# Side-chain swaps in a minibinder against RsfS

Our target is the ribosomal silencing factor RsfS from Oscillospiraceae.

Target sequence: MACENKTVNIIFQVLDSKKAKDIEVLDVRGLTTLADYFIIATGGSDRQVQALCDHVEEELEKQDVFPVNKEGYRSGEWVLLGYDDAIVHIFQQEPRDFYDLARIWKDAVSVDMSDIAVQ

Starting minibinder: MSLEEELEKIEEKVKDFPSAQKFFKKILKKVEKYKEKNPEEFEDEDYYLESFRPAIKGLKITLELAANMQ

A model of the two together, with the target as the first chain:
């Protein structure tokens, strides 16, 4: 079953179609007020991280959805792209392994996106 | 405000929360490693600060999660 949040489904589909690795969708409602969902993905290089961010922005702009934050873009090591109800974290592999956010946020509910995955 | 100044302010907030303190120490380790690789003065302070802002926001999220679980 896809996520009930339309914006999250679009973000996942863009990241998946553009070959981001290890995409995780975490339901954080009830754990924080900063967002309803966190989305974590890996790009293979600083340029792919930047490109994944660009693709997400481009697709959501077609839906008149715009980010409220974009941070870390220039380095392409860890980009945080924040929307009203979802925060997207696009990492290179090394910083993802080092920070290990999914472990730190282990009480968040992982959302099964397999019904819309193409990878 | 410099990255070091921001980290100093956050240090007091994380002292009582082990998961937030662990994350904070990870950030310090990355900053120290960055300084070792770039021993010259930082040429682009905005780039340096911008590169670490996702980690600062991740720490603030971790602090909120820890506080809500107490």
């Amino acid at each position: 079953m896809a996520c009930e949040n339309k914006t999250v489904n679009i973000i996942f589909q863009v990241l998946d179609s553009k070959k981001a690795k290890d995409i995780e969708v975490l339901d954080v409602r009830g754990l924080t007020t900063l967002a309803d969902y966190f989305i974590i993905a890996t790009g293979g290089s600083d340029r792919q991280v930047q490109a994944l961010c660009d693709h997400v922005e481009e697709e959501l702009e077609k839906q008149d959805v715009f980010p409220v934050n974009k941070e870390g873009y220039r380095s392409g090591e860890w980009v945080l792209l924040g929307y009203d109800d979802a925060i997207v974290h696009i990492f290179q592999q090394e910083p993802r392994d080092f920070y290990d956010l999914a472990r730190i946020w282990k009480d968040a509910v992982s959302v099964d996106m397999s019904d819309i995955a193409v990878q | 405000m410099s990255l070091e100044e921001e980290l100093e302010k956050i240090e007091e907030k994380v002292k009582d929360f082990p998961s937030a303190q662990k994350f904070f120490k990870k950030i310090l380790k990355k900053v120290e490693k960055y300084k070792e690789k770039n021993p010259e003065e930082f040429e682009d302070e905005d780039y340096y600060l911008e590169s670490f802002r996702p980690a600062i926001k991740g720490l603030k999220i971790t602090l909120e999660l820890a506080a809500n679980m107490q």

Every structure and every effect on binding here is a computer prediction, not a measurement.

## The binder's tail and helical face

For this binder, M69L is predicted to hinder binding severely. Met69, at the end of binder helix 3, rests against the target's Asp107; with leucine, the complex cannot be modelled reliably. That lone contact hardly explains so large a drop.

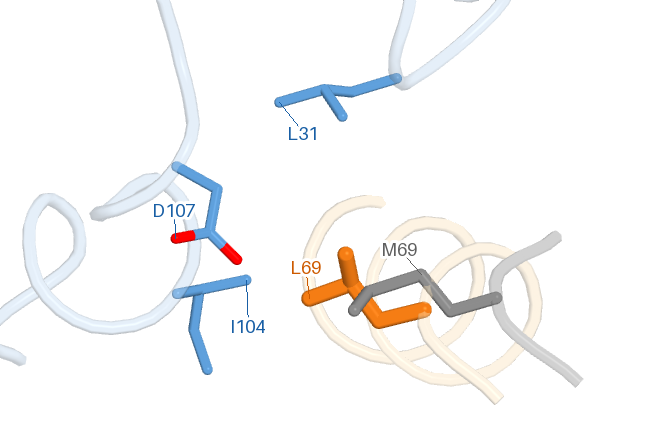
M69L near target Leu31, Ile104 and Asp107, with the old side chain gray, the new one orange and target residues blue. Only one of the repeated predictions is pictured each time, with dashes for its possible hydrogen bonds; only those that persist from model to model count as bonds in the text.

The binder bearing Y47V falls far below the baseline, our best design so far, in predicted binding. Tyr47, early in helix 3, lies against the target's Arg74 and Ser75. The mutant has no dependable placement, perhaps because valine is too short to cover that surface.

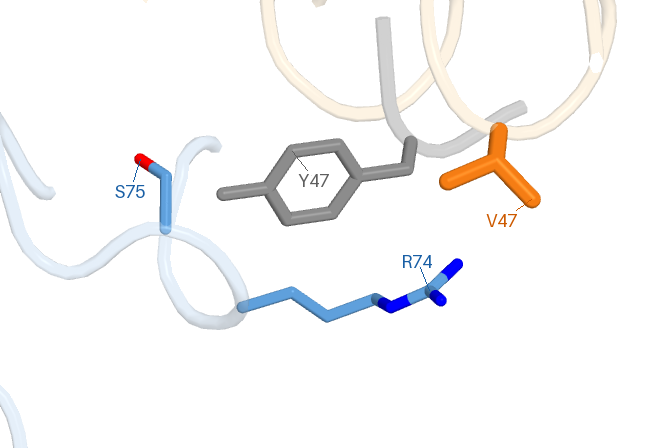
Y47V laid onto the earlier pose, beside target Arg74 and Ser75.

Mutant K26F has much lower predicted affinity. Lys26, in binder helix 2, leans on the target's Phe98 and Tyr99 and hydrogen-bonds to their backbone. A phenyl ring cannot donate those bonds, which may be why its placement becomes uncertain.

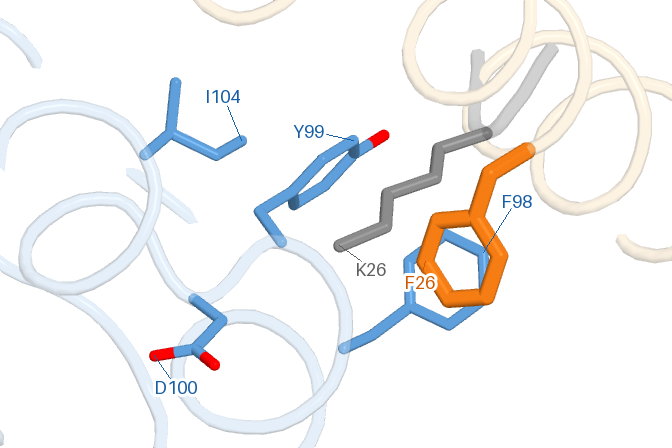
K26F laid onto the earlier pose, near target Phe98, Tyr99 and Asp100.

## Around the target's Gly72

Together, Y47F/E50F are predicted to hinder binding greatly, and no trustworthy complex emerges. The binder loses Tyr47's hydroxyl and the carboxylate of Glu50, a helix 3 residue that bonds to the backbone of target Gly72 and Tyr73. Either loss could matter.

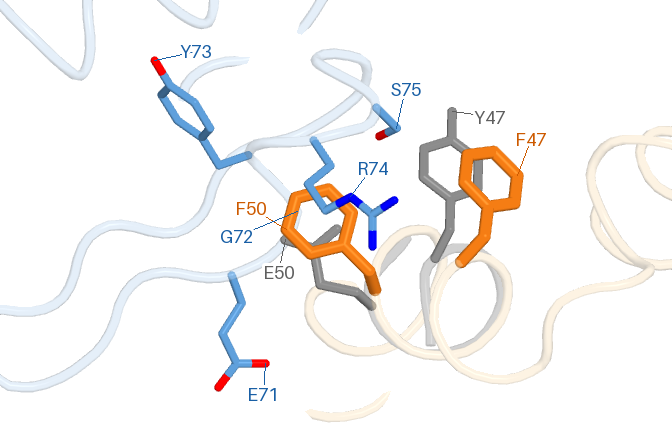
Y47F/E50F laid onto the earlier pose, along target Glu71 to Ser75.

The binder bearing K30Y/Y47L/P54D/E64Y badly underperforms the baseline in the predictions, with no clear binding position. It gives up Lys30's salt bridge to target Glu94, Tyr47's ring, and Glu64's hydrogen bonds to target Thr32 and Thr33. It also puts a charge where Pro54 nestles against the target's Trp78 and Leu80. We cannot single out a culprit.

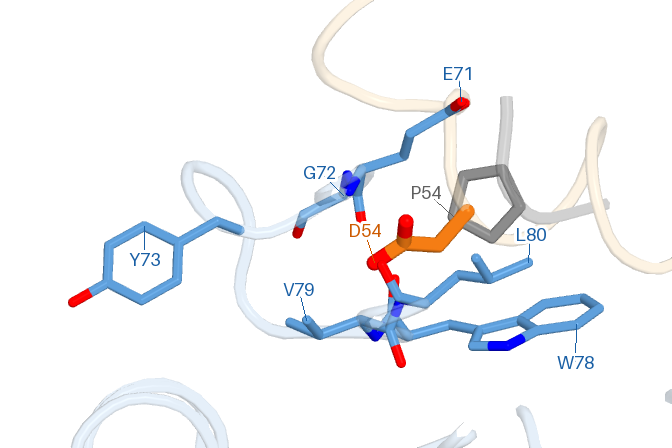
P54D laid onto the earlier pose, near target Glu71, Trp78 and Leu80.

Mutant E50D has much higher predicted affinity and becomes the baseline. Aspartate still bonds to the backbone of target Gly72, and the two main chains now hydrogen-bond as well, while contacts with target Tyr73 and Arg74 drop away. The shorter acid may fit this turn more closely, though the contacts alone don't explain the size of the gain.

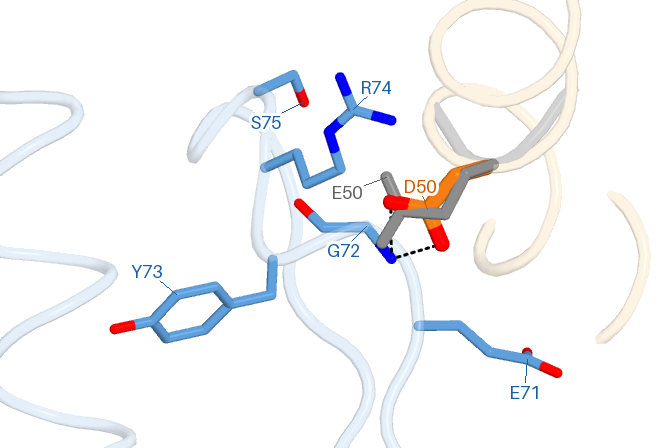
E50D beside target Gly72, Tyr73 and Arg74.

## The middle of helix 3 and its flanks

For this binder, R53S/P54I is expected to hinder binding sharply. Binder Arg53 lies along the target's Glu71, and Pro54 fits among its Glu71, Gly72, Trp78 and Leu80. The mutant finds no convincing fit; a branched isoleucine may crowd that spot, but the loss of arginine could equally be responsible.

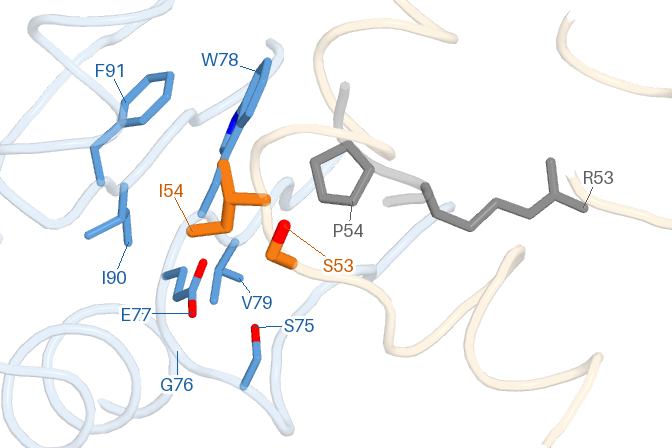
R53S/P54I laid onto the earlier pose, near target Ser75, Trp78 and Phe91.

The binder bearing F52S/K57L trails the baseline by far in predicted binding, and its placement is unresolved. In this baseline, binder Lys57 contacts target Leu80 and forms a salt bridge with Glu71, which leucine cannot do. Phe52 makes no lasting target contact, so serine there might instead weaken the binder's own core.

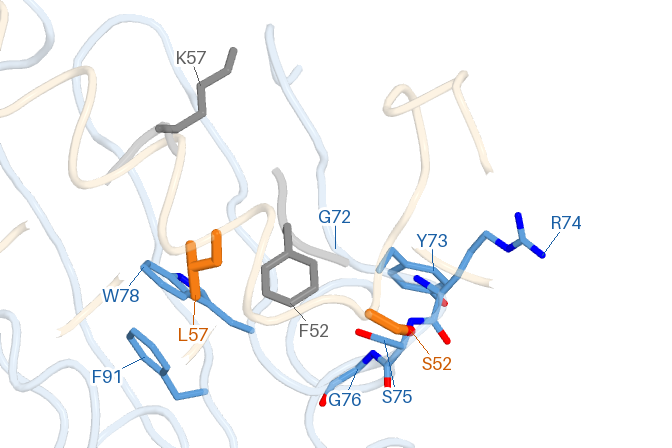
F52S/K57L laid onto the earlier pose, near target Gly72, Arg74 and Trp78.

Mutant I27W/K30W/S51V/E64H has far lower predicted affinity, again without a reliable complex. Binder Ile27 and Ser51 only graze the target's Tyr99 and Ser75, respectively. Lys30's salt bridge and Glu64's carboxylate are both removed, and two bulky tryptophans enter helix 2, so several causes are plausible.

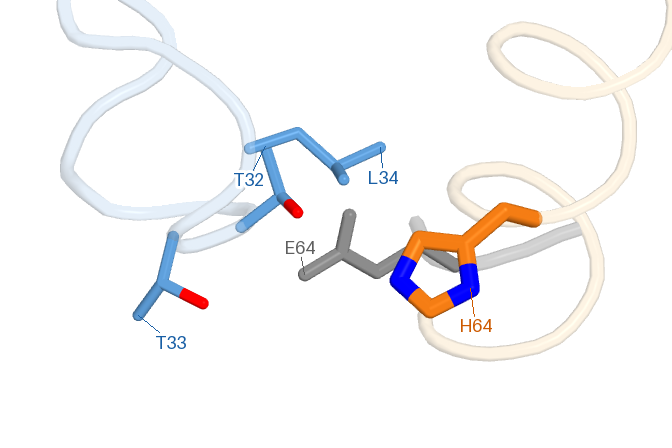
E64H beside target Thr32, Thr33 and Leu34.

For this binder, K57I is predicted to help binding, and we carry it forward. Isoleucine gives up the salt bridge to target Glu71 but keeps contact with Leu80, a natural partner for a hydrocarbon side chain. Binder Asp50 gains a bond to the backbone of target Arg74, though it also sits near the like-charged Glu71. So the salt bridge appears dispensable, and its loss alone probably doesn't explain F52S/K57L.

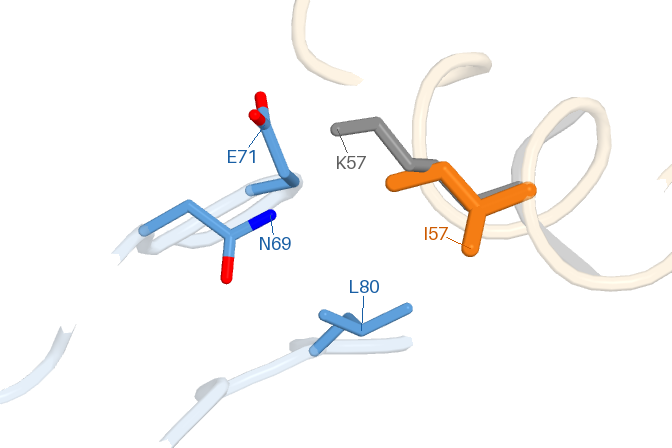
K57I beside target Asn69, Glu71 and Leu80.

## Contacts with the target's Arg74

The binder bearing K26E/D44N/D46S/A55M does far worse than the baseline in predicted binding, and cannot be placed with confidence. Glutamate cannot donate Lys26's hydrogen bonds. Asparagine removes the charge that pairs Asp44, in a binder loop, with target Arg74, a residue Asp46 only brushes. Methionine adds bulk where Ala55 meets the target's Trp78 and Tyr99. Any of these could contribute.

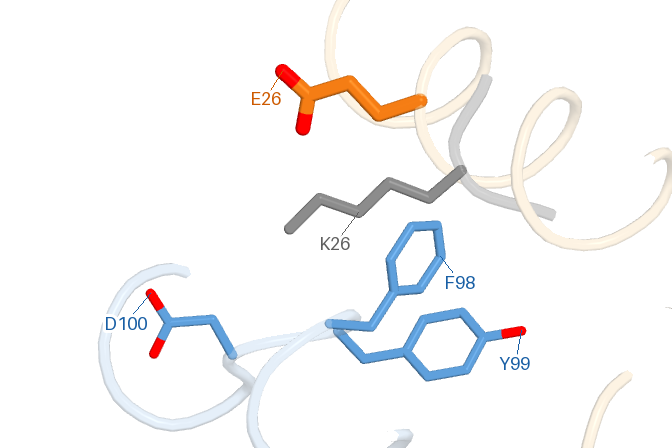
K26E laid onto the earlier pose, near target Phe98, Tyr99 and Asp100.

Mutant D44V/Y47F has lower predicted affinity. Valine loses the salt bridge to target Arg74, while phenylalanine only skims that arginine and leaves the target's Ser75. The grip on this patch seems to loosen, though we can't divide the blame.

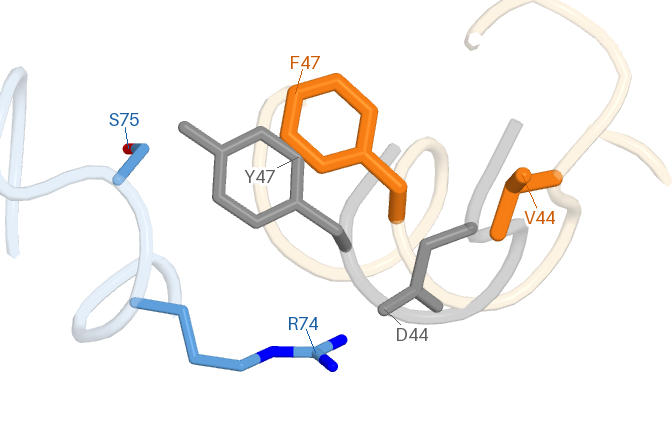
D44V/Y47F beside target Arg74 and Ser75.

For this binder, the reversal D50E is predicted to hinder binding. Baseline Asp50 bonds to the backbone of target Gly72, Tyr73 and Arg74. Glutamate keeps the Gly72 and Tyr73 bonds, including the main-chain one, and eases the charge clash with target Glu71, but loses the Arg74 bond. Elsewhere, binder Lys22 comes near the like-charged target Arg103. Again, the shorter acid seems the better fit.

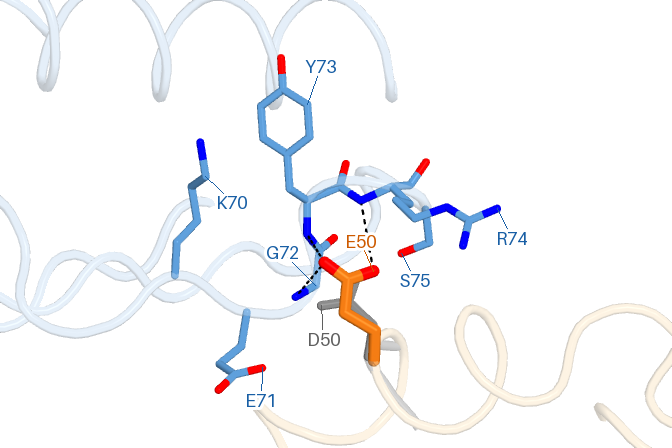
D50E along target Glu71 to Arg74.

## The target's hydrophobic face and its rim

The binder bearing K22E/F23L outperforms the baseline in predicted binding and replaces it. In helix 2, Lys22 has no consistent partner, whereas Glu22 forms a salt bridge with target Arg103 and touches Ile104. Leu23 keeps phenylalanine's contacts with target Tyr99, Leu101 and Ile104. There are costs: binder Lys26 nears Arg103, and binder Ala55 and Thr62 lose touch with Tyr99 and Ile104, respectively. The new charge pair is a plausible cause, but neither swap is tested alone.

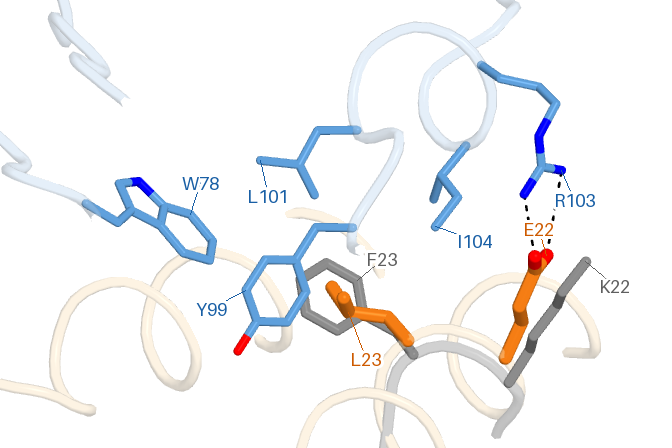
K22E/F23L near target Tyr99, Leu101, Arg103 and Ile104.

Mutant P39G/S51M/E64D/L65I has higher predicted affinity and becomes the baseline. Binder position 39, in a loop, has no regular target contact before or after. Met51 settles against the target's Ser75, which the binder's serine only grazes. Asp64 keeps a bond to target Thr32, loses those to Thr33 and now touches Leu34. Ile65 meets the same target residues as leucine: Leu31, Thr32 and Trp105. The credit belongs to the set.

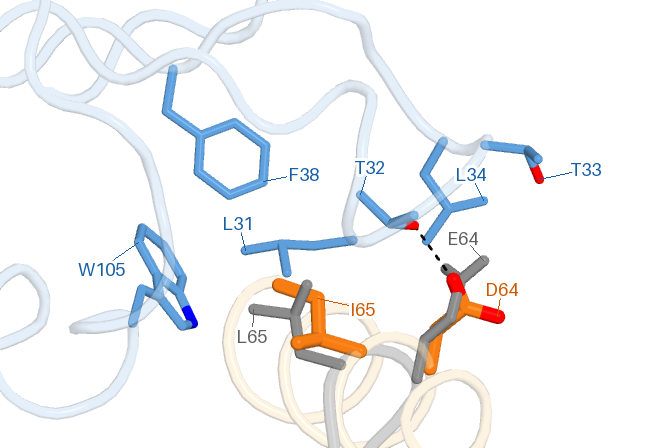
E64D/L65I near target Leu31, Thr32, Leu34 and Trp105.

For this binder, G58A is predicted to be roughly binding-neutral, so we keep glycine. Gly58, in helix 3, just brushes the target's Trp105, while alanine's methyl reaches its Trp78 and Leu101. There appears to be room for it, but no clear reward.

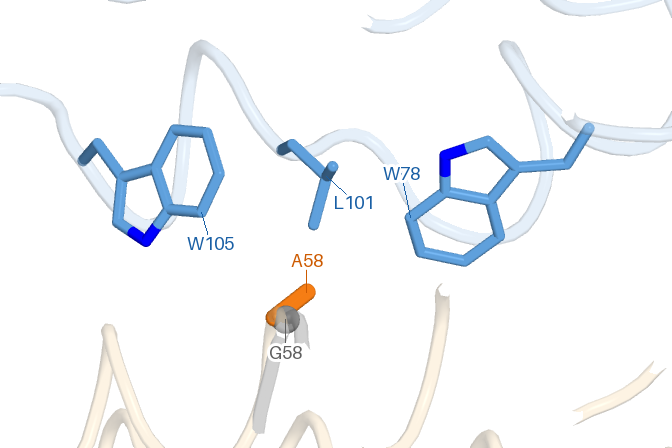
G58A near target Trp78, Leu101 and Trp105.

## The whole interface

The best design carries K22E/F23L/P39G/E50D/S51M/K57I/E64D/L65I. It has a confidently modelled interface and far better predicted binding than the start.

Its sequence: MSLEEELEKIEEKVKDFPSAQELFKKILKKVEKYKEKNGEEFEDEDYYLDMFRPAIIGLKITLDIAANMQ

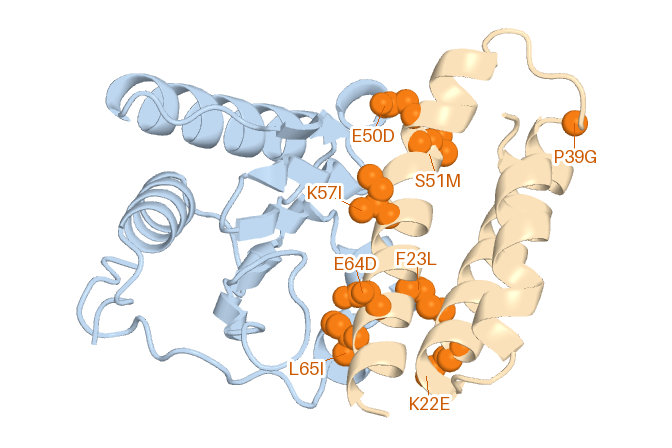
The final complex, with the target pale blue, the binder pale orange and side chains that differ from the start as orange spheres.

So what does RsfS want from a binder? The predictions favor a hydrophobic center: binder Leu23 against target Tyr99, Leu101 and Ile104; compact Pro54 and Ala55 against target Trp78; Ile57 against target Leu80; and Ile61 and Ile65 against target Trp105.

Around that center, they favor well-matched polar groups. The clearest is aspartate at binder position 50, facing the target's backbone from Gly72 to Arg74. Tyrosine at 47 covers target Arg74 and Ser75, and lysine at 26 bonds to the backbone of target Phe98 and Tyr99. With support only from combined swaps, they also favor acids at binder positions 22, 44 and 64, facing target Arg103, Arg74 and Thr32, and lysine at 30, facing target Glu94.

On the binder, the predictions argue against lengthening Asp50 to glutamate, shrinking Tyr47 to valine, making Lys26 aromatic, or trading Met69 for leucine. Replacing Pro54 also looks risky, although it is only ever changed alongside other residues.